# Designing an antibody against a ribonuclease P protein

The target is the ribonuclease P protein component of Helicobacter enhydrae, or possibly one domain of it: MVTLKSKAEFDFVYKYGFRQHCKILSLYTIDIPHFKTENKVFTYKERKALSLFSAVREDYLIGLSVSKKNGNAPQRNKIKRRLRAFCRNHQKDLQSHILLFVARDGILDCTYSALEEEIWKMLNKRRKSV

The starting antibody Fv, numbered sequentially along each chain: VH: QVQLQESGGGLVNLGGSMTLSCVASGFRFRFAQLSWVRQTPEKTLELVAAIERDGSKTYYPDTLKGRVTISRDNAKKTLYLQMSSLNFEDTALYYCARNHILLGALAYWGQGTTVTVSS VL: DIELTQSPPSLPVSLGDQVSISCRSSQSLQKSPGIYGLHWYLQKPGQSPKLVIYKASSRVSGVPDRFSGSGSGTDFTLKISRVAAEDLGLYFCSQGYRNPLTFGSGTKLEIK

Backbone model:
């Protein structure tokens, strides 16, 4: 599993990703092959992030944004484990995408199955709305 | 390592009925939209049926409505196709296929099972 | 149901040629500006169909860059530069815009 590593990569996905929200998380997605770079002026840091994305051999990239507002260290680790489990369980549907998961209030109060359903609904709506 | 294995093909009589099965592995079956697609002897591809992940919606081409039924058993990770009133035009290689949720296309296909309608 | 008219039905080629396959839809496949529900499949001899291009112009991971898709609205083209032996087979366009999904009639890419 390949993850976003630098602040520049996260900032890029926050700025250019297609954003969706539900009560327990936000999801930013970039369809890498369909992402148009022509007619855009990128900063140096943005071009560096884009170069890193094109150099990665994995079919998808993920980022996890879980802040201290979401809970203590064990709670934050539980959120990250569940999001990573979703990505592994659904990896055959994540091809060619960058996905940034941002935890929101209420994420600790749901089951894994409920989290899985909410993320699936966002991915399905993403396909239909674009 | 998505795997889709079709079965239930073979020789059937004109006017008869048959059921095809597709056993799946390597993905979360209950989250997948699934389809049956057939390839005629002339090598054309035709959707036969599609079904949403929970079975709440099914889709059929106008030419096949009324004599085909798609169903799924998520506990057994199995997709079914029931066909009745078979005619010679139903002779084809029948594929089980799975939609890709983000790409919006049939990204994973089985090897197919052959149905031959004879008199 | 949306009809897809694919041409030509056969493309005899020599290795290294550049070729184009046309797919025309009976109605627009535009989901939103720049987004089209048109896909391309290659079926190599003895194999199941495999997705090559999705949403008109996006290559599936692992598909060589000599494959390119273009078009908009109702008219779409698949281009293959420098045809290789591994590119031979049957090509189909398909629409994922409106249920039920439909396919073009196919184009056979084969050696002269």
């Amino acid at each position: 599993m390949v993850t976003l590593k630098s602040k520049a990569e996260f900032d890029f996905v926050y700025k250019y990703g297609f954003r969706q929200h539900c009560k327990i998380l936000s999801l930013y997605t970039i369809d890498i092959p369909h992402f148009k770079t022509e007619n855009k002026v990128f900063t140096y840091k943005e071009r560096k992030a884009l170069s890193l994305f094109s150099a990665v051999r994995e079919d998808y990239l993920i980022g996890l944004s879980v802040s201290k507002k979401n809970g203590n260290a064990p709670q934050r680790n539980k959120i990250k484990r569940r999001l990573r489990a979703f990505c592994r369980n659904h990896q055959k549907d994540l091809q060619s995408h960058i996905l940034l998961f941002v935890a929101r209030d209420g994420i600790l109060d749901c089951t894994y199955s409920a989290l899985e359903e909410e993320i699936w609904k966002m991915l399905n709506k993403r396909r239909k709305s674009v | 390592q998505v795997q889709l294995q079709e079965s239930g093909g073979g020789l059937v009589n004109l006017g008869g009925s048959m059921t095809l099965s597709c056993v799946a592995s390597g993905f979360r079956f209950r989250f997948a939209q699934l389809s049956w697609v057939r390839q005629t002897p002339e090598k054309t591809l035709e959707l036969v049926a599609a079904i949403e992940r929970d079975g709440s919606k099914t889709y059929y081409p106008d030419t096949l409505k009324g004599r085909v039924t798609i169903s799924r058993d998520n506990a057994k990770k199995t997709l079914y196709l029931q066909m009745s009133s078979l005619n010679f035009e139903d002779t084809a290689l029948y594929y089980c296929a799975r939609n890709h949720i983000l790409l919006g296309a049939l990204a994973y296909w089985g090897q197919g099972t052959t149905v031959t309608v004879s008199s | 149901d949306i009809e897809l008219t694919q041409s030509p039905p056969s493309l005899p080629v020599s290795l290294g040629d550049q070729v184009s396959i046309s797919c025309r839809s009976s109605q627009s496949l535009q989901k939103s500006p720049g987004i089209y529900g048109l896909h391309w499949y290659l079926q190599k001899p003895g194999q199941s169909p495999k997705l090559v291009i999705y949403k008109a112009s996006s290559r599936v991971s692992g598909v060589p860059d000599r494959f390119s898709g273009s078009g908009s609205g109702t008219d779409f083209t698949l281009k293959i530069s420098r045809v290789a032996a591994e590119d031979l087979g049957l090509y189909f366009c398909s629409q994922g815009y409106r249920n039920p999904l439909t396919f073009g009639s196919g184009t056979k890419l084969e050696i002269k």

All structures and binding effects here come from computation, not measurement.

1. Mutating heavy-chain histidine 100 to asparagine gives higher predicted affinity. Both residues hydrogen-bond to the backbone of target Lys92 and rest against Asp93, so the contacts do not explain the gain. The smaller amide may simply fit this helical patch more comfortably. This variant becomes the baseline, the design on which further mutations are made.

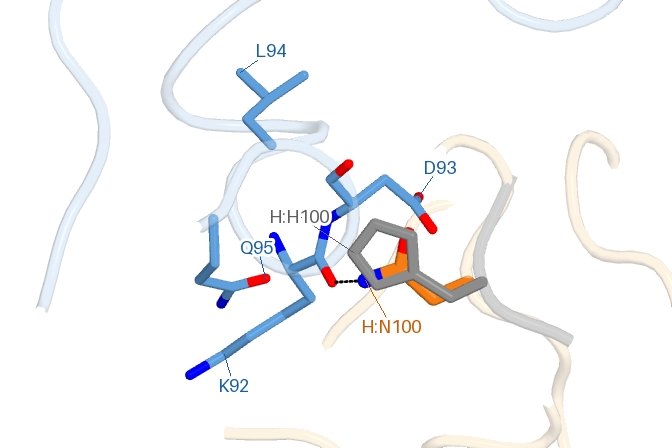
Heavy-chain histidine 100 (gray) to asparagine (orange), with target Lys92, Asp93, Leu94 and Gln95 in blue. Dashes in these pictures mark polar contacts in a single prediction; the text follows the consensus of the predictions, so the two can differ.

2. Heavy-chain glutamine 33 to leucine, heavy-chain leucine 102 to threonine and light-chain tyrosine 54 to tryptophan together have a strongly negative predicted effect. The model cannot place this variant reliably. In the baseline, which stays, heavy-chain Leu102 nestles among target Leu94, His97, Leu123 and Arg126. A small, polar threonine may suit that partly greasy patch poorly, though the other mutations could also be responsible.

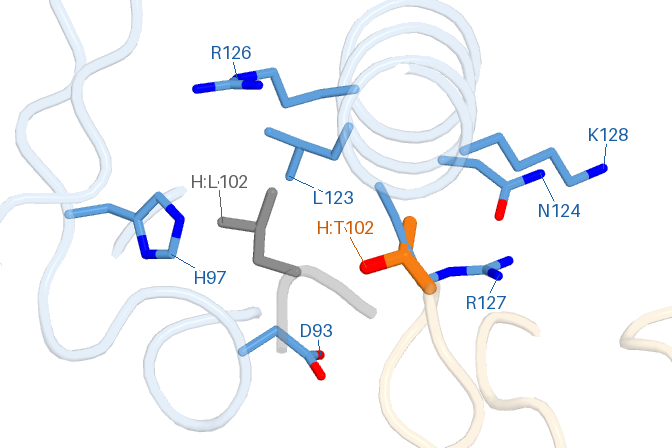
Heavy-chain leucine 102 to threonine, overlaid on the baseline pose near target His97, Leu123 and Arg126.

3. With heavy-chain tyrosine 108 to threonine, light-chain serine 32 to threonine and light-chain tyrosine 54 to phenylalanine, the modelled interaction gets weaker. Heavy-chain position 108 loses its packing and hydrogen bond with target Lys92, and light-chain Phe54 lacks the hydroxyl that bonded to target Asp31. Light-chain Thr32 and Phe54 now meet target Val130 and His34, respectively, but apparently do not compensate. None is kept.

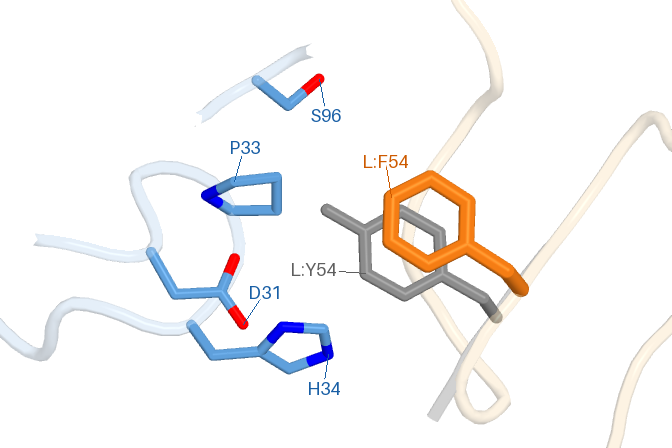
Light-chain tyrosine 54 to phenylalanine, beside target Asp31, Pro33, His34 and Ser96.

4. Heavy-chain isoleucine 101 to lysine makes the antibody far less likely to bind, by the model. The isoleucine lies against target Asp93, Trp120, Leu123 and Asn124, with backbone hydrogen bonds to Asp93 and Arg127. With lysine, no dependable complex emerges, probably because burying a charge beside tryptophan and leucine is costly. Isoleucine stays.

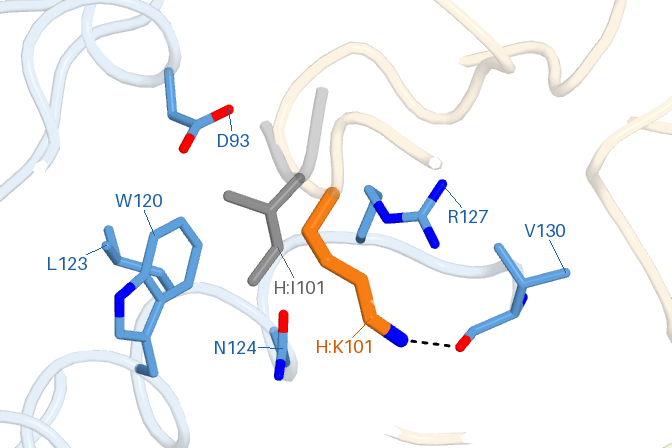
Heavy-chain isoleucine 101 to lysine, with target Asp93, Trp120, Leu123, Asn124 and Arg127.

5. Light-chain tyrosine 54 to serine leaves predicted affinity about the same. This framework tyrosine touches and hydrogen-bonds to target Asp31, whereas serine only grazes His34. The Asp31 contact therefore seems dispensable here, a reminder that an exposed hydrogen bond competes with water and may add little. The baseline is unchanged.

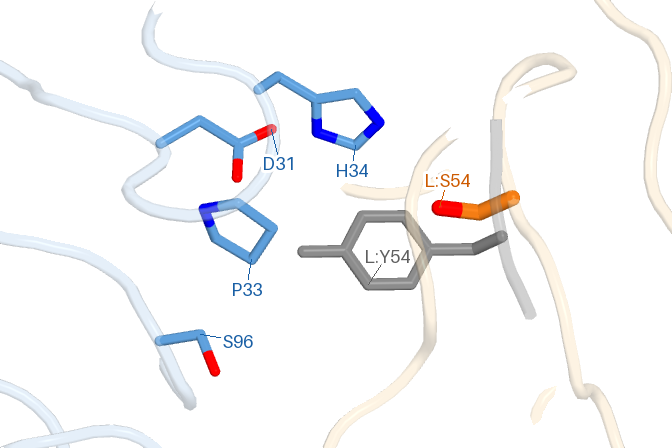
Light-chain tyrosine 54 to serine, near target Asp31, Pro33, His34 and Ser96.

6. The predicted effect of light-chain lysine 31 to leucine is positive. The lysine, in the first light-chain binding loop, leans on target Val130, while leucine just brushes Lys128. Elsewhere, light-chain Lys55 gains a hydrogen bond to the backbone of target Arg127. Removing a positive charge near the target's basic tail plausibly eases repulsion. Leucine joins the baseline.

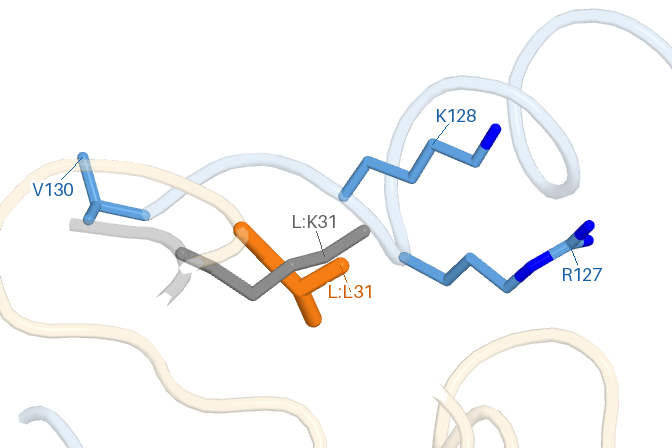
Light-chain lysine 31 to leucine, alongside target Arg127, Lys128 and Val130.

7. Combining heavy-chain arginine 30 to lysine, heavy-chain glycine 104 to aspartate and light-chain tyrosine 54 to asparagine gives much lower predicted affinity. In the baseline, heavy-chain Arg30 forms salt bridges with target Glu116 and Glu117, heavy-chain Gly104 skims target Arg127, and light-chain Tyr54 contacts target Asp31 and Ser96. Poorer salt bridges or crowding by aspartate could matter, but the variant's placement is too uncertain to tell. It is dropped.

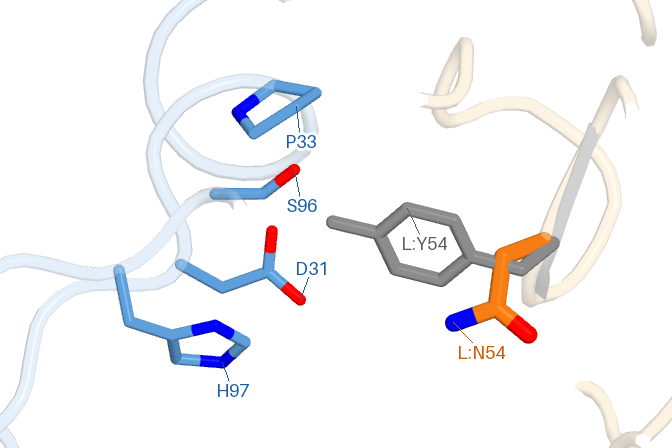
Light-chain tyrosine 54 to asparagine, overlaid on the baseline pose with target Asp31, Pro33, Ser96 and His97.

8. Heavy-chain glycine 104 to serine, heavy-chain tyrosine 108 to glycine and light-chain serine 61 to asparagine weaken the modelled interaction. Light-chain Asn61 gains a hydrogen bond to target Asp59, but removing the heavy-chain tyrosine erases contacts with target Lys92 and Gln95. The light chain also trades some contact with target Asp31 and Arg127 for His34. Both variants lacking heavy-chain Tyr108 fare worse, suggesting it helps, although neither isolates it. The baseline stands.

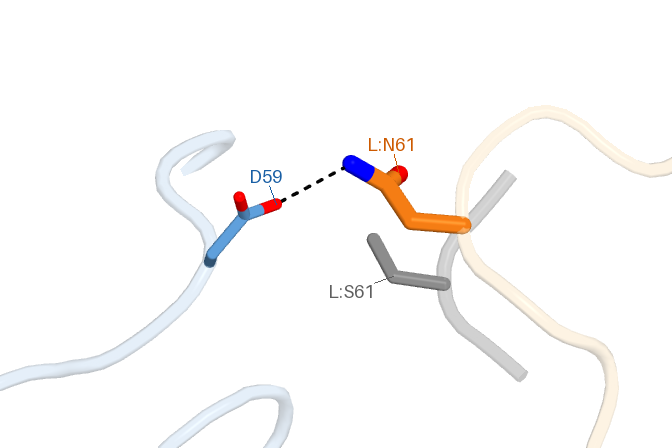
Light-chain serine 61 to asparagine, next to target Asp59.

9. Heavy-chain glutamine 33 to methionine, on its own, has a large negative predicted effect. Neither side chain holds a consistent contact with the target, yet the antibody shifts and heavy-chain Arg53 loses its packing against target Trp120. The harm looks indirect, perhaps passed through neighbouring loops. The variant is set aside.

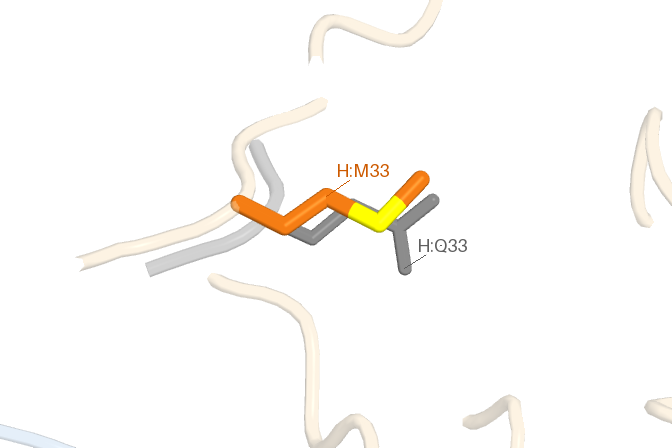
Heavy-chain glutamine 33 to methionine, with the baseline superimposed on the new pose and no target residue nearby.

10. Light-chain arginine 98 to glutamine makes binding much less likely, by the model. This arginine, in the third light-chain binding loop, has no lasting contact with the target, but the variant yields no trustworthy complex. The contacts offer no explanation, and the baseline remains.

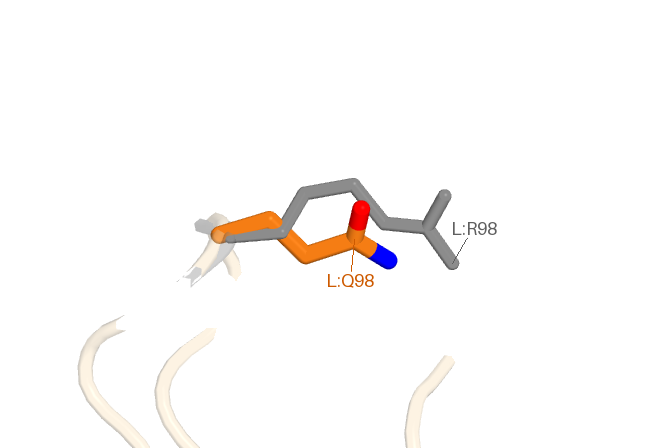
Light-chain arginine 98 to glutamine, overlaid on the baseline pose, with no target residue close enough to show.

11. With heavy-chain glutamine 33 to methionine, heavy-chain arginine 53 to tyrosine and light-chain serine 58 to glycine, predicted affinity is higher. Heavy-chain position 53 gives up a salt bridge to target Glu117 and contact with Trp120 to lie against Asn124. Heavy-chain Met33 grazes target Arg127, which gains a salt bridge to heavy-chain Glu52, and light-chain Gly58 only skims target Pro33 and His34. Heavy-chain Leu103 picks up target Gln95, while heavy-chain Leu102 releases target Leu123 and Arg126. No single mutation can claim the gain, but the methionine that hurts alone is tolerated in this company. All three enter the baseline.

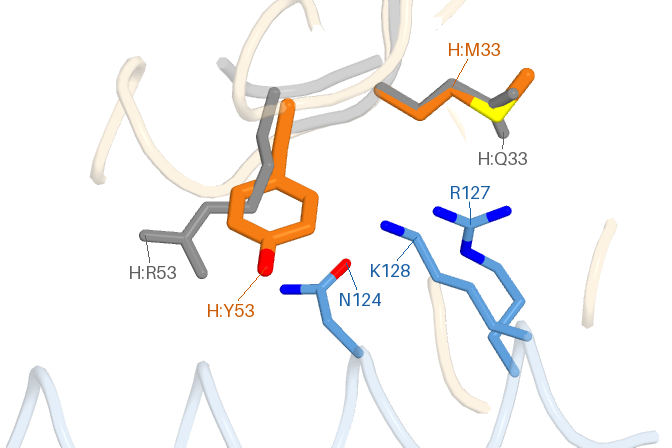
Heavy-chain arginine 53 to tyrosine and glutamine 33 to methionine, with the previous baseline superimposed on the new pose near target Asn124, Arg127 and Lys128.

12. Light-chain glycine 58 to alanine lowers predicted affinity. Alanine presses against target Pro33 and His34, which glycine hardly reaches, so more contact brings no benefit. The second light-chain binding loop may need the clearance or backbone freedom of glycine, which is retained.

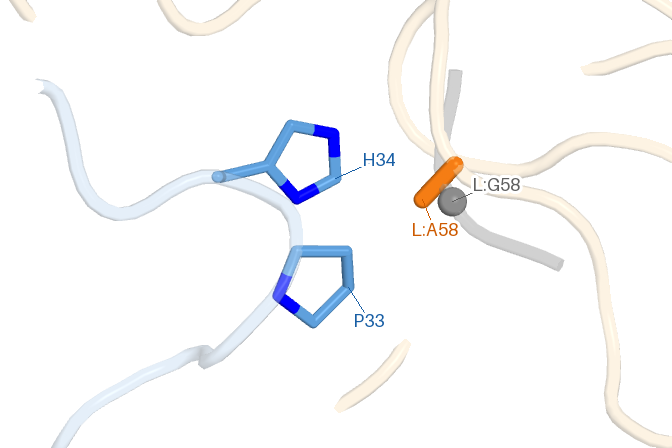
Light-chain glycine 58 to alanine, facing target Pro33 and His34.

13. After three heavy-chain mutations, arginine 28 to tryptophan, phenylalanine 31 to valine and asparagine 100 to methionine, the modelled interaction gets far weaker. No reliable arrangement is found. In the baseline heavy chain, Arg28 pairs with target Glu116, Phe31 covers target Glu117 and Trp120, and Asn100 bonds to the backbone of target Lys92. Losing the charge, the ring or the amide could each contribute, and the variant is discarded.

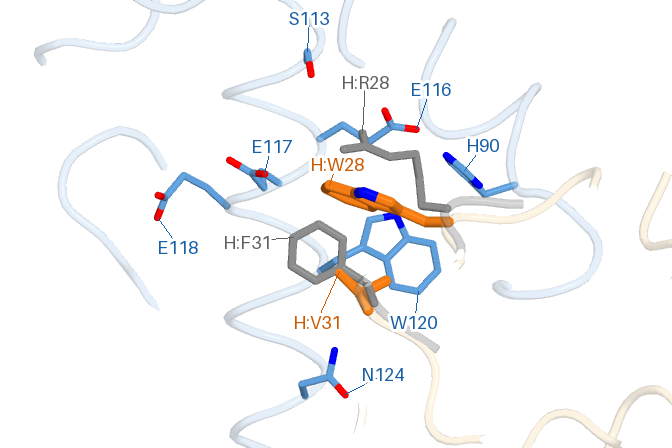
Heavy-chain arginine 28 to tryptophan and phenylalanine 31 to valine, overlaid on the baseline pose near target His90, Glu116, Glu117 and Trp120.

14. Light-chain glycine 58 to arginine has a negative predicted effect. Arginine adds a salt bridge to target Asp31, a hydrogen bond to His34 and packing against Pro33. However, light-chain Tyr54 loses contact with target His34 and Ser96, and light-chain Lys55 loses its backbone hydrogen bond to that histidine. As with alanine, extra bulk seems to cost more than it earns, so glycine stays.

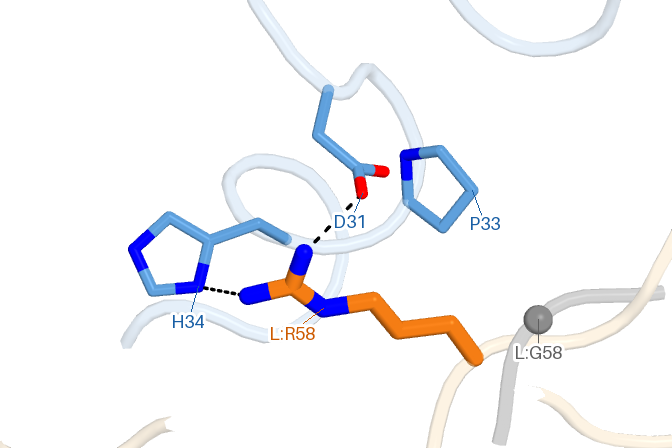
Light-chain glycine 58 to arginine, with target Asp31, Pro33 and His34.

15. Light-chain arginine 98 to glutamine, repeated on the current baseline, leaves predicted affinity essentially unchanged. Neither residue steadily engages the target, and the mutation is not adopted. The contrast with variant 10 suggests that its effect depends on the surrounding design, or reflects uncertainty in the prediction.

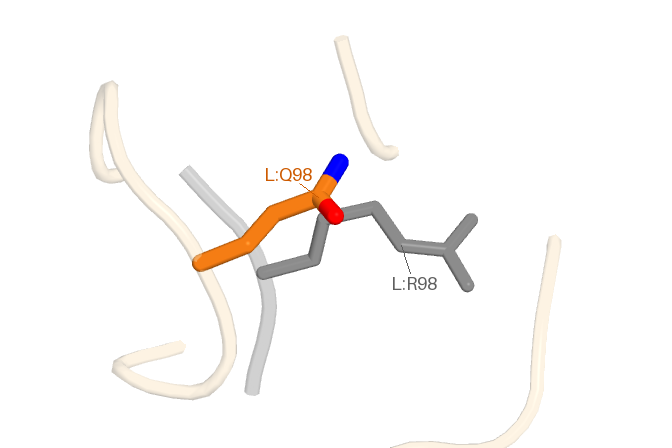
Light-chain arginine 98 to glutamine, with no target residue near enough to draw.

Variant 11 is the best design overall, with a confidently modelled interface and far higher predicted affinity than the start. It carries heavy-chain Met33, Tyr53 and Asn100, and light-chain Leu31 and Gly58.

Its sequence: VH: QVQLQESGGGLVNLGGSMTLSCVASGFRFRFAMLSWVRQTPEKTLELVAAIEYDGSKTYYPDTLKGRVTISRDNAKKTLYLQMSSLNFEDTALYYCARNNILLGALAYWGQGTTVTVSS VL: DIELTQSPPSLPVSLGDQVSISCRSSQSLQLSPGIYGLHWYLQKPGQSPKLVIYKASGRVSGVPDRFSGSGSGTDFTLKISRVAAEDLGLYFCSQGYRNPLTFGSGTKLEIK

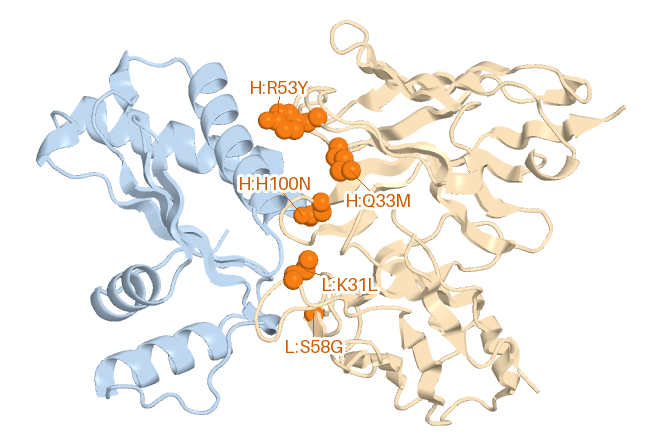
The final complex, with the target pale blue, the antibody pale orange and the mutated side chains as orange spheres.

The predictions favor a hydrophobic centre ringed by complementary charges. In the heavy chain, Ile101 and Phe31 cover the helical surface around target Trp120, while Leu102 meets target Leu94 and His97. Heavy-chain Arg28, Arg30 and Arg98 pair with target Glu116, Glu117 and Asp93, and heavy-chain Glu52 with target Arg127. Asparagine is preferred to histidine at heavy-chain position 100, beside the backbone of target Lys92.

In the light chain, the predictions favor leucine over lysine at position 31, near the target's basic tail, and glycine at 58, where neighbouring Tyr54 and Lys55 engage target His34. That glycine is best kept as a set with heavy-chain Met33 and Tyr53. The model argues against lysine at heavy-chain position 101, introducing heavy-chain Met33 alone, enlarging light-chain Gly58 just to add contacts and, more tentatively, removing heavy-chain Tyr108.